The target is CsgF from Flavobacteriales, a component of the curli assembly and transport machinery. The site spans helices, strands and neighbouring loops, and the binder is a nanobody.

Target sequence: MKTSGIIVFLLTVSFFSAQNIKIQIADLPKDRVEGYNQSFFCLVGALKKSDKNQASRLISDQLKADNSDLLIQNLSGGISFERKMKMHQTGTIEIDGVMYPAVQYKYEADSSVSPTDIITVVFQNDGKIKKIIPYYSK

Starting nanobody: EVQLVESGGGLVQPGGSLTLSCAASGSEFIIFFMAWYRQAPGKKRELVAGIFYSGITNYADSVKGRFTISRDNAKNSVYLQMNSLRAEDTAVYYCAVSVDMMGSDYHWGQGTLVTVSS

Here is the predicted structure of the unmutated complex.
């Protein structure tokens, strides 16, 4: 009987798809920032309307279209559609050795010295949205 | 680099209870979304329950009223209280976390087996 010869391969996949997502604050060209802001607020508008096709055109990978219901859920948990946002800061973020432009947004009604609901959006060179990283402080 | 440590799986009789735990470490950012997925043999991995940093929850229809997800934001930990367990709840349960609202880049635990059998 060969059951004693069965090696249960516990493949501990020790690698994770984790990335170092830390923004470095920096000025970006004004015309580029205007485009980035337009992309982000258009995405927010599309998601408010449940316009999945428009939302898909604004993000970096059409293969993520099967996640559209999860995307709406995630935005409902991280973004208040009833509160107005404005640009807070710009910068860059390094992902796998590549630098991407990033813009931080905050809610206009947040009067704290250090805003607690800062949303960081990472853009690609073509202006599509690569990542949205919400930021809570309690 | 985010690392996940799961615990709490085991063998339980139908109608029994288990609590799953998952602790995340190594994140420089607030973990936006934490979740439990499960995969039974020959089936696709499915979302069981999820919880946002804000405390908003989401449950699969098959577990509503029986399972409760919670999180401790100070410890970066997520818990799944499973009550009234049924044979169809038998699966490997995976902890998953994301800092990214796009939901495309999860970090996964190794899984913990839950067996519901008489």
């Amino acid at each position: 009987m060969k059951t004693s010869g069965i090696i249960v391969f516990l493949l501990t996949v020790s690698f994770f798809s984790a990335q170092n997502i830390k923004i470095q604050i920096a000025d970006l060209p004004k015309d580029r920032v205007e485009g980035y802001n337009q992309s982000f607020f258009c995405l927010v508008g599309a998601l408010k309307k449940s316009d999945k096709n428009q939302a898909s055109r604004l993000i970096s990978d059409q293969l993520k279209a099967d996640n559209s219901d999860l995307l709406i859920q995630n935005l409902s948990g991280g973004i208040s559609f009833e509160r107005k946002m404005k640009m807070h800061q710009t910068g860059t973020i390094e992902i796998d050795g590549v630098m991407y432009p990033a813009v931080q947004y905050k809610y206009e009604a947040d009067s704290s010295v250090s805003p607690t609901d800062i949303i960081t959006v990472v853009f690609q060179n073509d202006g599509k949205i690569k990542k949205i990283i919400p930021y809570y402080s309690k | 680099e985010v690392q996940l440590v799961e615990s709490g799986g085991g063998l339980v009789q139908p109608g029994g209870s288990l609590t799953l735990s998952c602790a995340a470490s190594g994140s420089e950012f607030i973990i936006f979304f934490m979740a439990w997925y499960r995969q039974a043999p020959g089936k696709k991995r499915e979302l069981v329950a999820g919880i946002f940093y804000s405390g908003i929850t989401n449950y699969a229809d098959s577990v509503k009223g029986r399972f409760t997800i919670s999180r401790d934001n100070a410890k970066n930990s997520v818990y799944l209280q499973m009550n009234s367990l049924r044979a169809e709840d038998t699966a490997v349960y995976y902890c998953a976390v994301s800092v990214d609202m796009m939901g495309s880049d999860y970090h996964w635990g190794q899984g913990t087996l839950v067996t519901v059998s008489s």

Numbering is sequential along each chain and follows no antibody scheme. All structures and binding outcomes here are computed, not measured.

What happens when trial 1 makes the substitution E28->I in the binder's CDR1?

Result: Predicted affinity is about the same, so the starting design stays. E28 has no steady partner, whereas isoleucine rests against target I21. The pose shifts and binder S104 meets target L63, without a clear benefit.

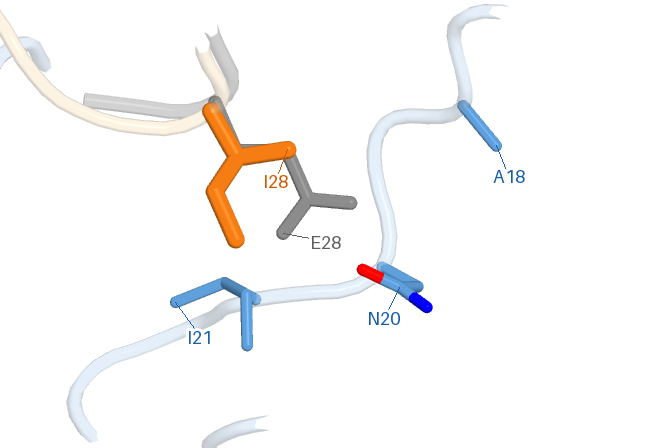
E28->I near target A18, N20 and I21, with the old binder laid onto the new pose (old side chain gray, new orange, target blue). Each close-up shows one of several predicted models, with close polar atoms joined by dashes; the text goes by what most predictions agree on, which may be fewer bonds.

How does D100->N, in CDR3, fare in trial 2?

Result: It is predicted to impair binding and is dropped. D100 forms a salt bridge with target K131 and a hydrogen bond to the backbone of target I132. Losing the charge may matter, but the variant cannot be placed reliably, so its contacts are unknown.

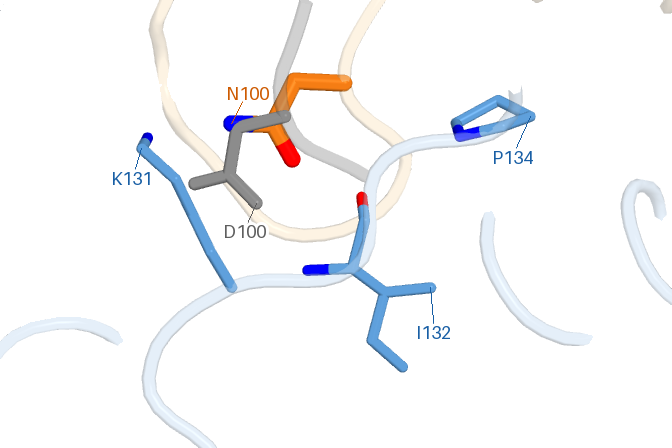
D100->N with target K131, I132 and P134.

What does I30->T, in CDR1, do in trial 3?

Result: Predicted affinity increases, making this the best design so far. Isoleucine lies against target Y135 and Y136. Threonine keeps the Y136 contact and hydrogen-bonds to its backbone, while its own backbone bonds to that of target P134. A small polar residue plausibly suits this exposed backbone. In the shifted pose, binder V99, M102 and W108 also reach target I133, L75 and F16, respectively.

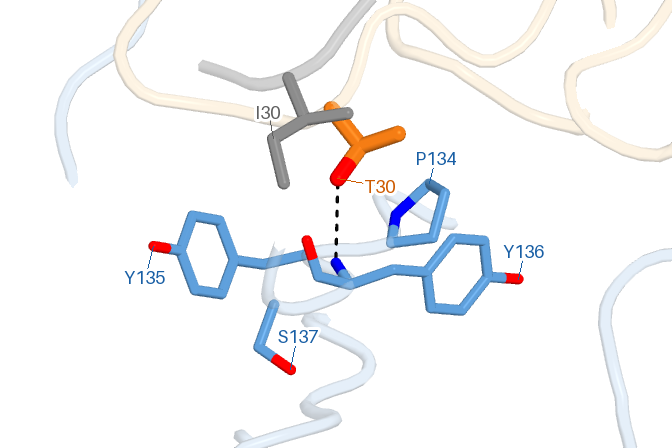
I30->T beside target P134, Y135 and Y136.

What if trial 4 combines E28->I in CDR1 with M102->L in CDR3?

Result: The calculation favors the pair, and both are kept. E28 only grazes the target, while I28 meets target F9. Leucine retains methionine's contacts with target I59, L63, K131 and I132, but not L71 or L75. Binder F52 gains target Q73, and T30 loses its bond to target P134. The less flexible leucine may suit this hydrophobic patch, but E28->I was tested alone only in an earlier design, so the credit is uncertain.

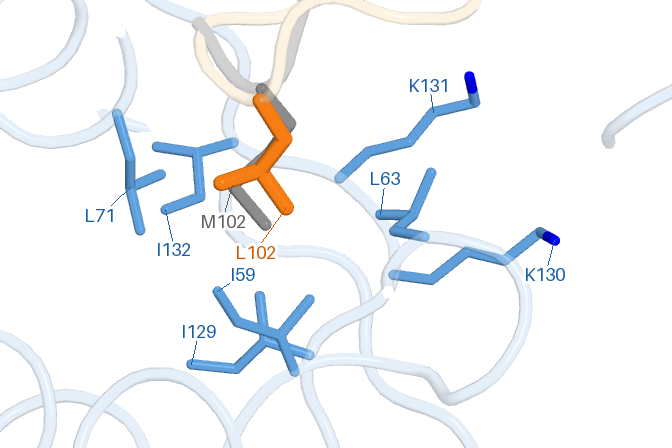
M102->L among target I59, L63, L71, K131 and I132.

How does trial 5 turn out, with F29->S in CDR1 and D105->T in CDR3?

Result: Together they are expected to hurt, and neither is kept. The F29 ring touches target I21, I23 and I133, whereas serine touches only Y135. T105 replaces a salt bridge to target K131 with a hydrogen bond and gives up target Q19. Binder D100 also loses its salt bridge. Lost hydrophobic contact, lost charge pairing or both could be responsible.

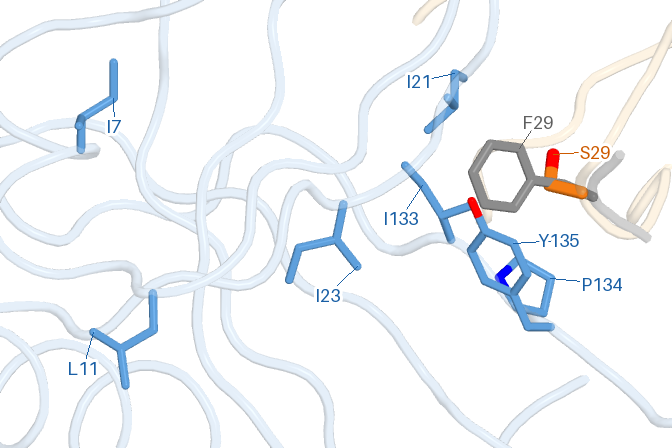
F29->S with target I21, I23, I133 and Y135.

What follows from F33->I, in CDR1, in trial 6?

Result: It is predicted to improve binding and joins the best design so far. Phenylalanine has no lasting target contact, but isoleucine reaches target N74. Binder T30, S54 and I56 gain target P134, G77 and Q73, respectively, suggesting that the smaller side chain lets the loops settle into a new pose.

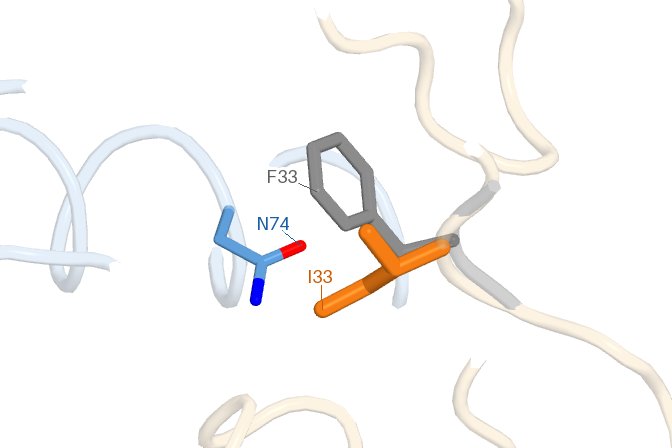
F33->I beside target N74.

In trial 7, what comes of I28->Y in CDR1 with D100->E in CDR3?

Result: Predicted affinity decreases sharply, and both are discarded. The pose moves, and tyrosine leans on target Y135, which isoleucine only brushes. Glutamate touches target K131 and I133 but lacks aspartate's hydrogen bond to the I132 backbone. Alongside trial 2, this suggests that both length and charge matter at position 100, although tyrosine may share the blame.

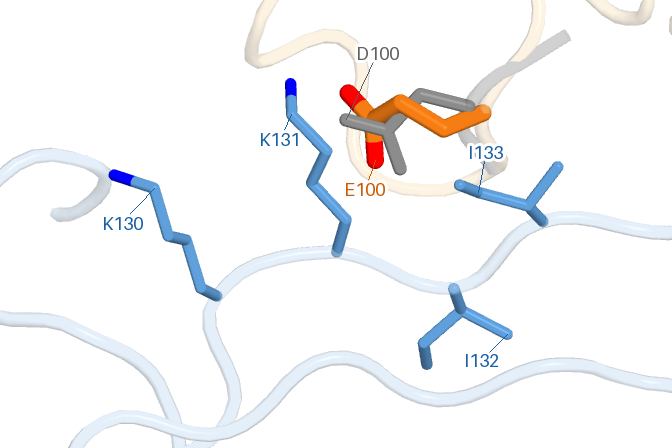
D100->E with target K131, I132 and I133.

What about D105->E, in CDR3, in trial 8?

Result: Predicted affinity is essentially unchanged, so D105 stays. Either acid forms a salt bridge with target K131, which may explain the tolerance. Glutamate also sits near the like charge of target D96, with no evident net cost.

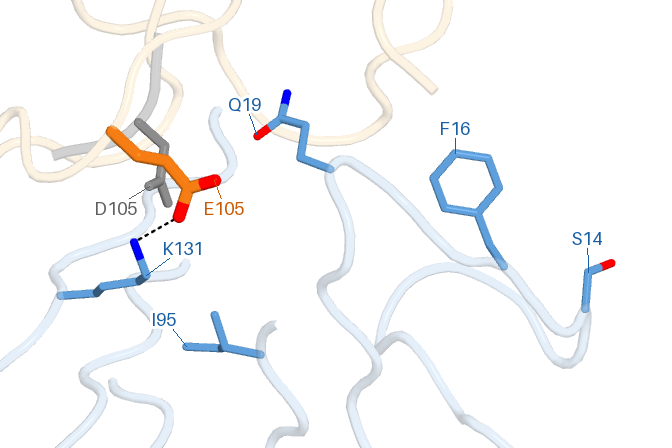
D105->E near target Q19 and K131.

How does the design respond to M101->V, in CDR3, in trial 9?

Result: The calculation strongly disfavors it, and methionine remains. M101 nestles among target L75, G78, I79, I132 and P134. Valine keeps most of these and the backbone bond to I132, but loses I79 and a backbone hydrogen bond to target N74. The pose shifts, costing binder T30 and S54 contacts too. A short, branched side chain probably cannot fill this pocket.

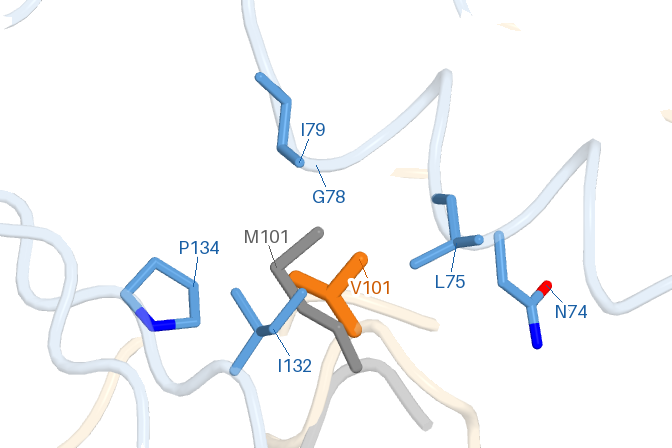
M101->V among target L75, G78, I79, I132 and P134.

Where do I33->V in CDR1 and S54->D in CDR2 lead in trial 10?

Result: They are predicted to impair binding severely and are left behind. Valine loses isoleucine's contact with target N74, and in the altered pose binder M101 no longer bonds to that residue. Aspartate touches target G77 just as serine does, but brings a charge with no apparent partner. Either substitution could cause the decline.

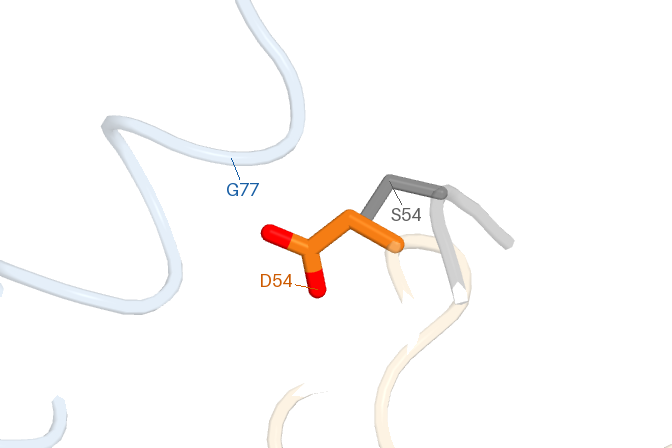
S54->D beside target G77.

What is the effect of L102->I, in CDR3, in trial 11?

Result: Predicted affinity decreases, so leucine stays. Isoleucine keeps target L63, K131 and I132 but trades I59 and L75 for L71. Binder T30, S54 and I56 lose contacts as the pose changes. Branching next to the backbone, which both leucine and methionine lack, may fit poorly here.

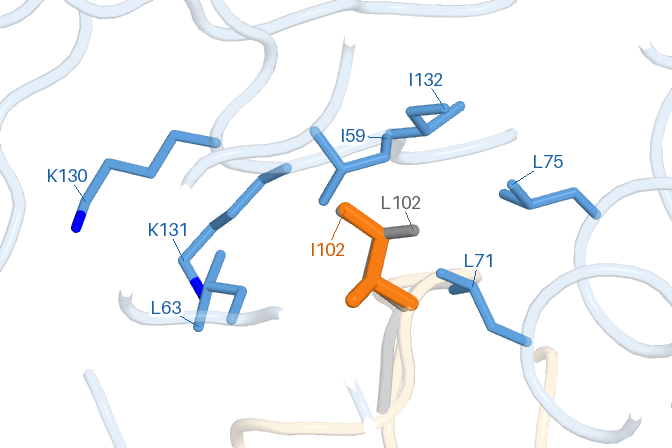
L102->I among target I59, L63, L71 and L75.

What does trial 12 show for Y53->V, in CDR2?

Result: It is expected to hurt greatly and is not kept. Tyrosine lies against target Y136, while valine finds no steady partner. The binder shifts, and its T30, S54 and M101 lose interactions with target P134, G77 and N74, respectively. The ring's reach seems to help hold the pose.

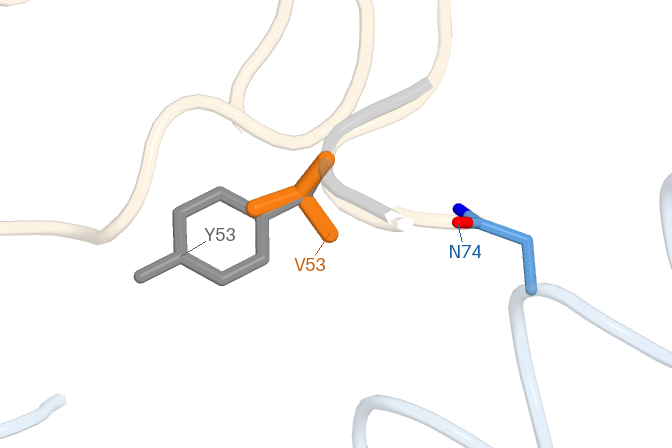
Y53->V with target N74, the old binder laid onto the new pose.

How does S104->T, in CDR3, compare in trial 13?

Result: The calculation shows no clear preference, and serine remains. Both residues hydrogen-bond to target K131, and threonine also touches target L63. The shifted pose adds contacts with target F9 and F15 but separates binder I56 from target Q73.

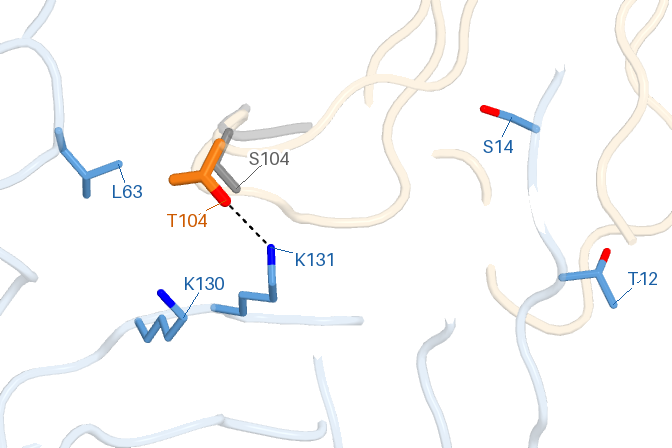
S104->T near target L63 and K131.

And S104->V, at the same position, in trial 14?

Result: This is predicted to impair binding, so serine again stays. Valine touches target L63, as threonine does, but cannot hydrogen-bond to target K131 through its side chain. Binder S54, I56 and N58 lose contacts as the pose moves. Because valine and threonine are similar in shape, the missing hydroxyl is the likely cause.

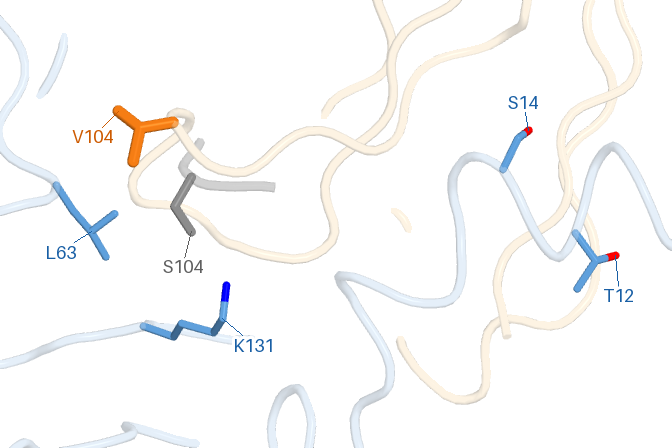
S104->V near target L63 and K131.

What happens with F52->I in CDR2 and H107->T in CDR3 in trial 15?

Result: Predicted affinity increases greatly, and both are kept. F52 contacts target L70 and N74, while isoleucine contacts N74 and G77. H107 has no steady partner, and threonine merely skims target A18. Binder M101 gains target I119 and D105 gains target Q19, although binder T30, S54 and M101 also give up interactions. The contacts neither explain the size of the gain nor show which substitution supplies it.

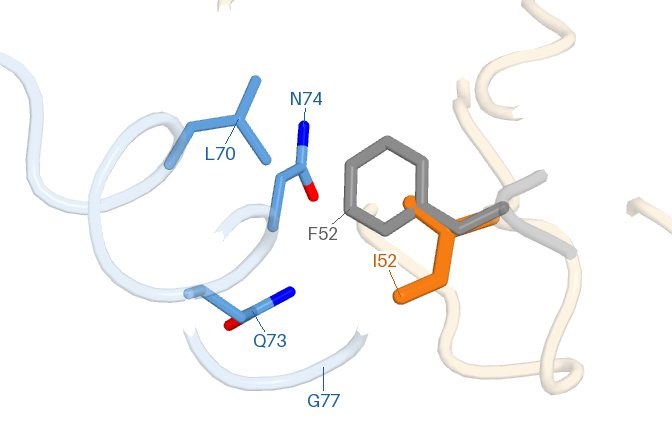
F52->I beside target L70, Q73, N74 and G77.

The best design overall comes from trial 15. It carries E28->I, I30->T, F33->I, F52->I, M102->L and H107->T, has a confidently modelled interface, and is predicted to bind far better than the start.

Final nanobody: EVQLVESGGGLVQPGGSLTLSCAASGSIFTIFIMAWYRQAPGKKRELVAGIIYSGITNYADSVKGRFTISRDNAKNSVYLQMNSLRAEDTAVYYCAVSVDMLGSDYTWGQGTLVTVSS

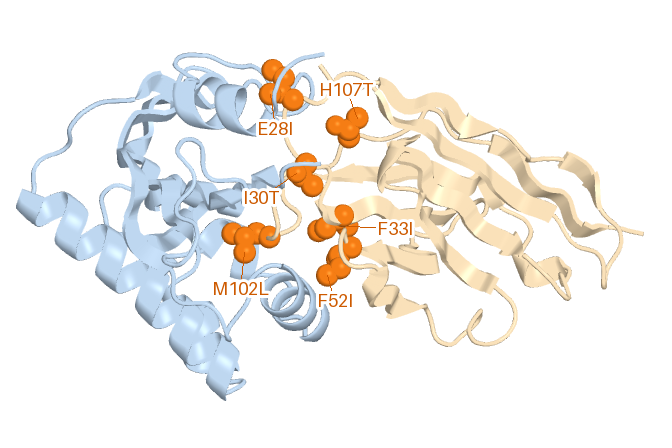
The final complex, with the target pale blue, the binder pale orange and side chains that differ from the start as orange spheres.

The predictions favor a binder whose CDR3 fills the hydrophobic surface between the target's helices and its K131 to Y136 strand. That means a long, unbranched methionine at binder position 101 and leucine at 102. Around target K131, they favor aspartate at 100, a hydroxyl at 104 and probably an acid at 105.

In the other binder loops, they favor threonine at 30 and an aromatic ring at 53, both against target Y136, and isoleucine at 33. Hydrophobic F29 and I52 also belong to the preferred interface, though they were tested only in paired substitutions, and binder F32 makes contact but is untested.

The calculation argues against valine at 53, 101 or 104, isoleucine at 102, and neutralizing D100 or, less certainly, lengthening it.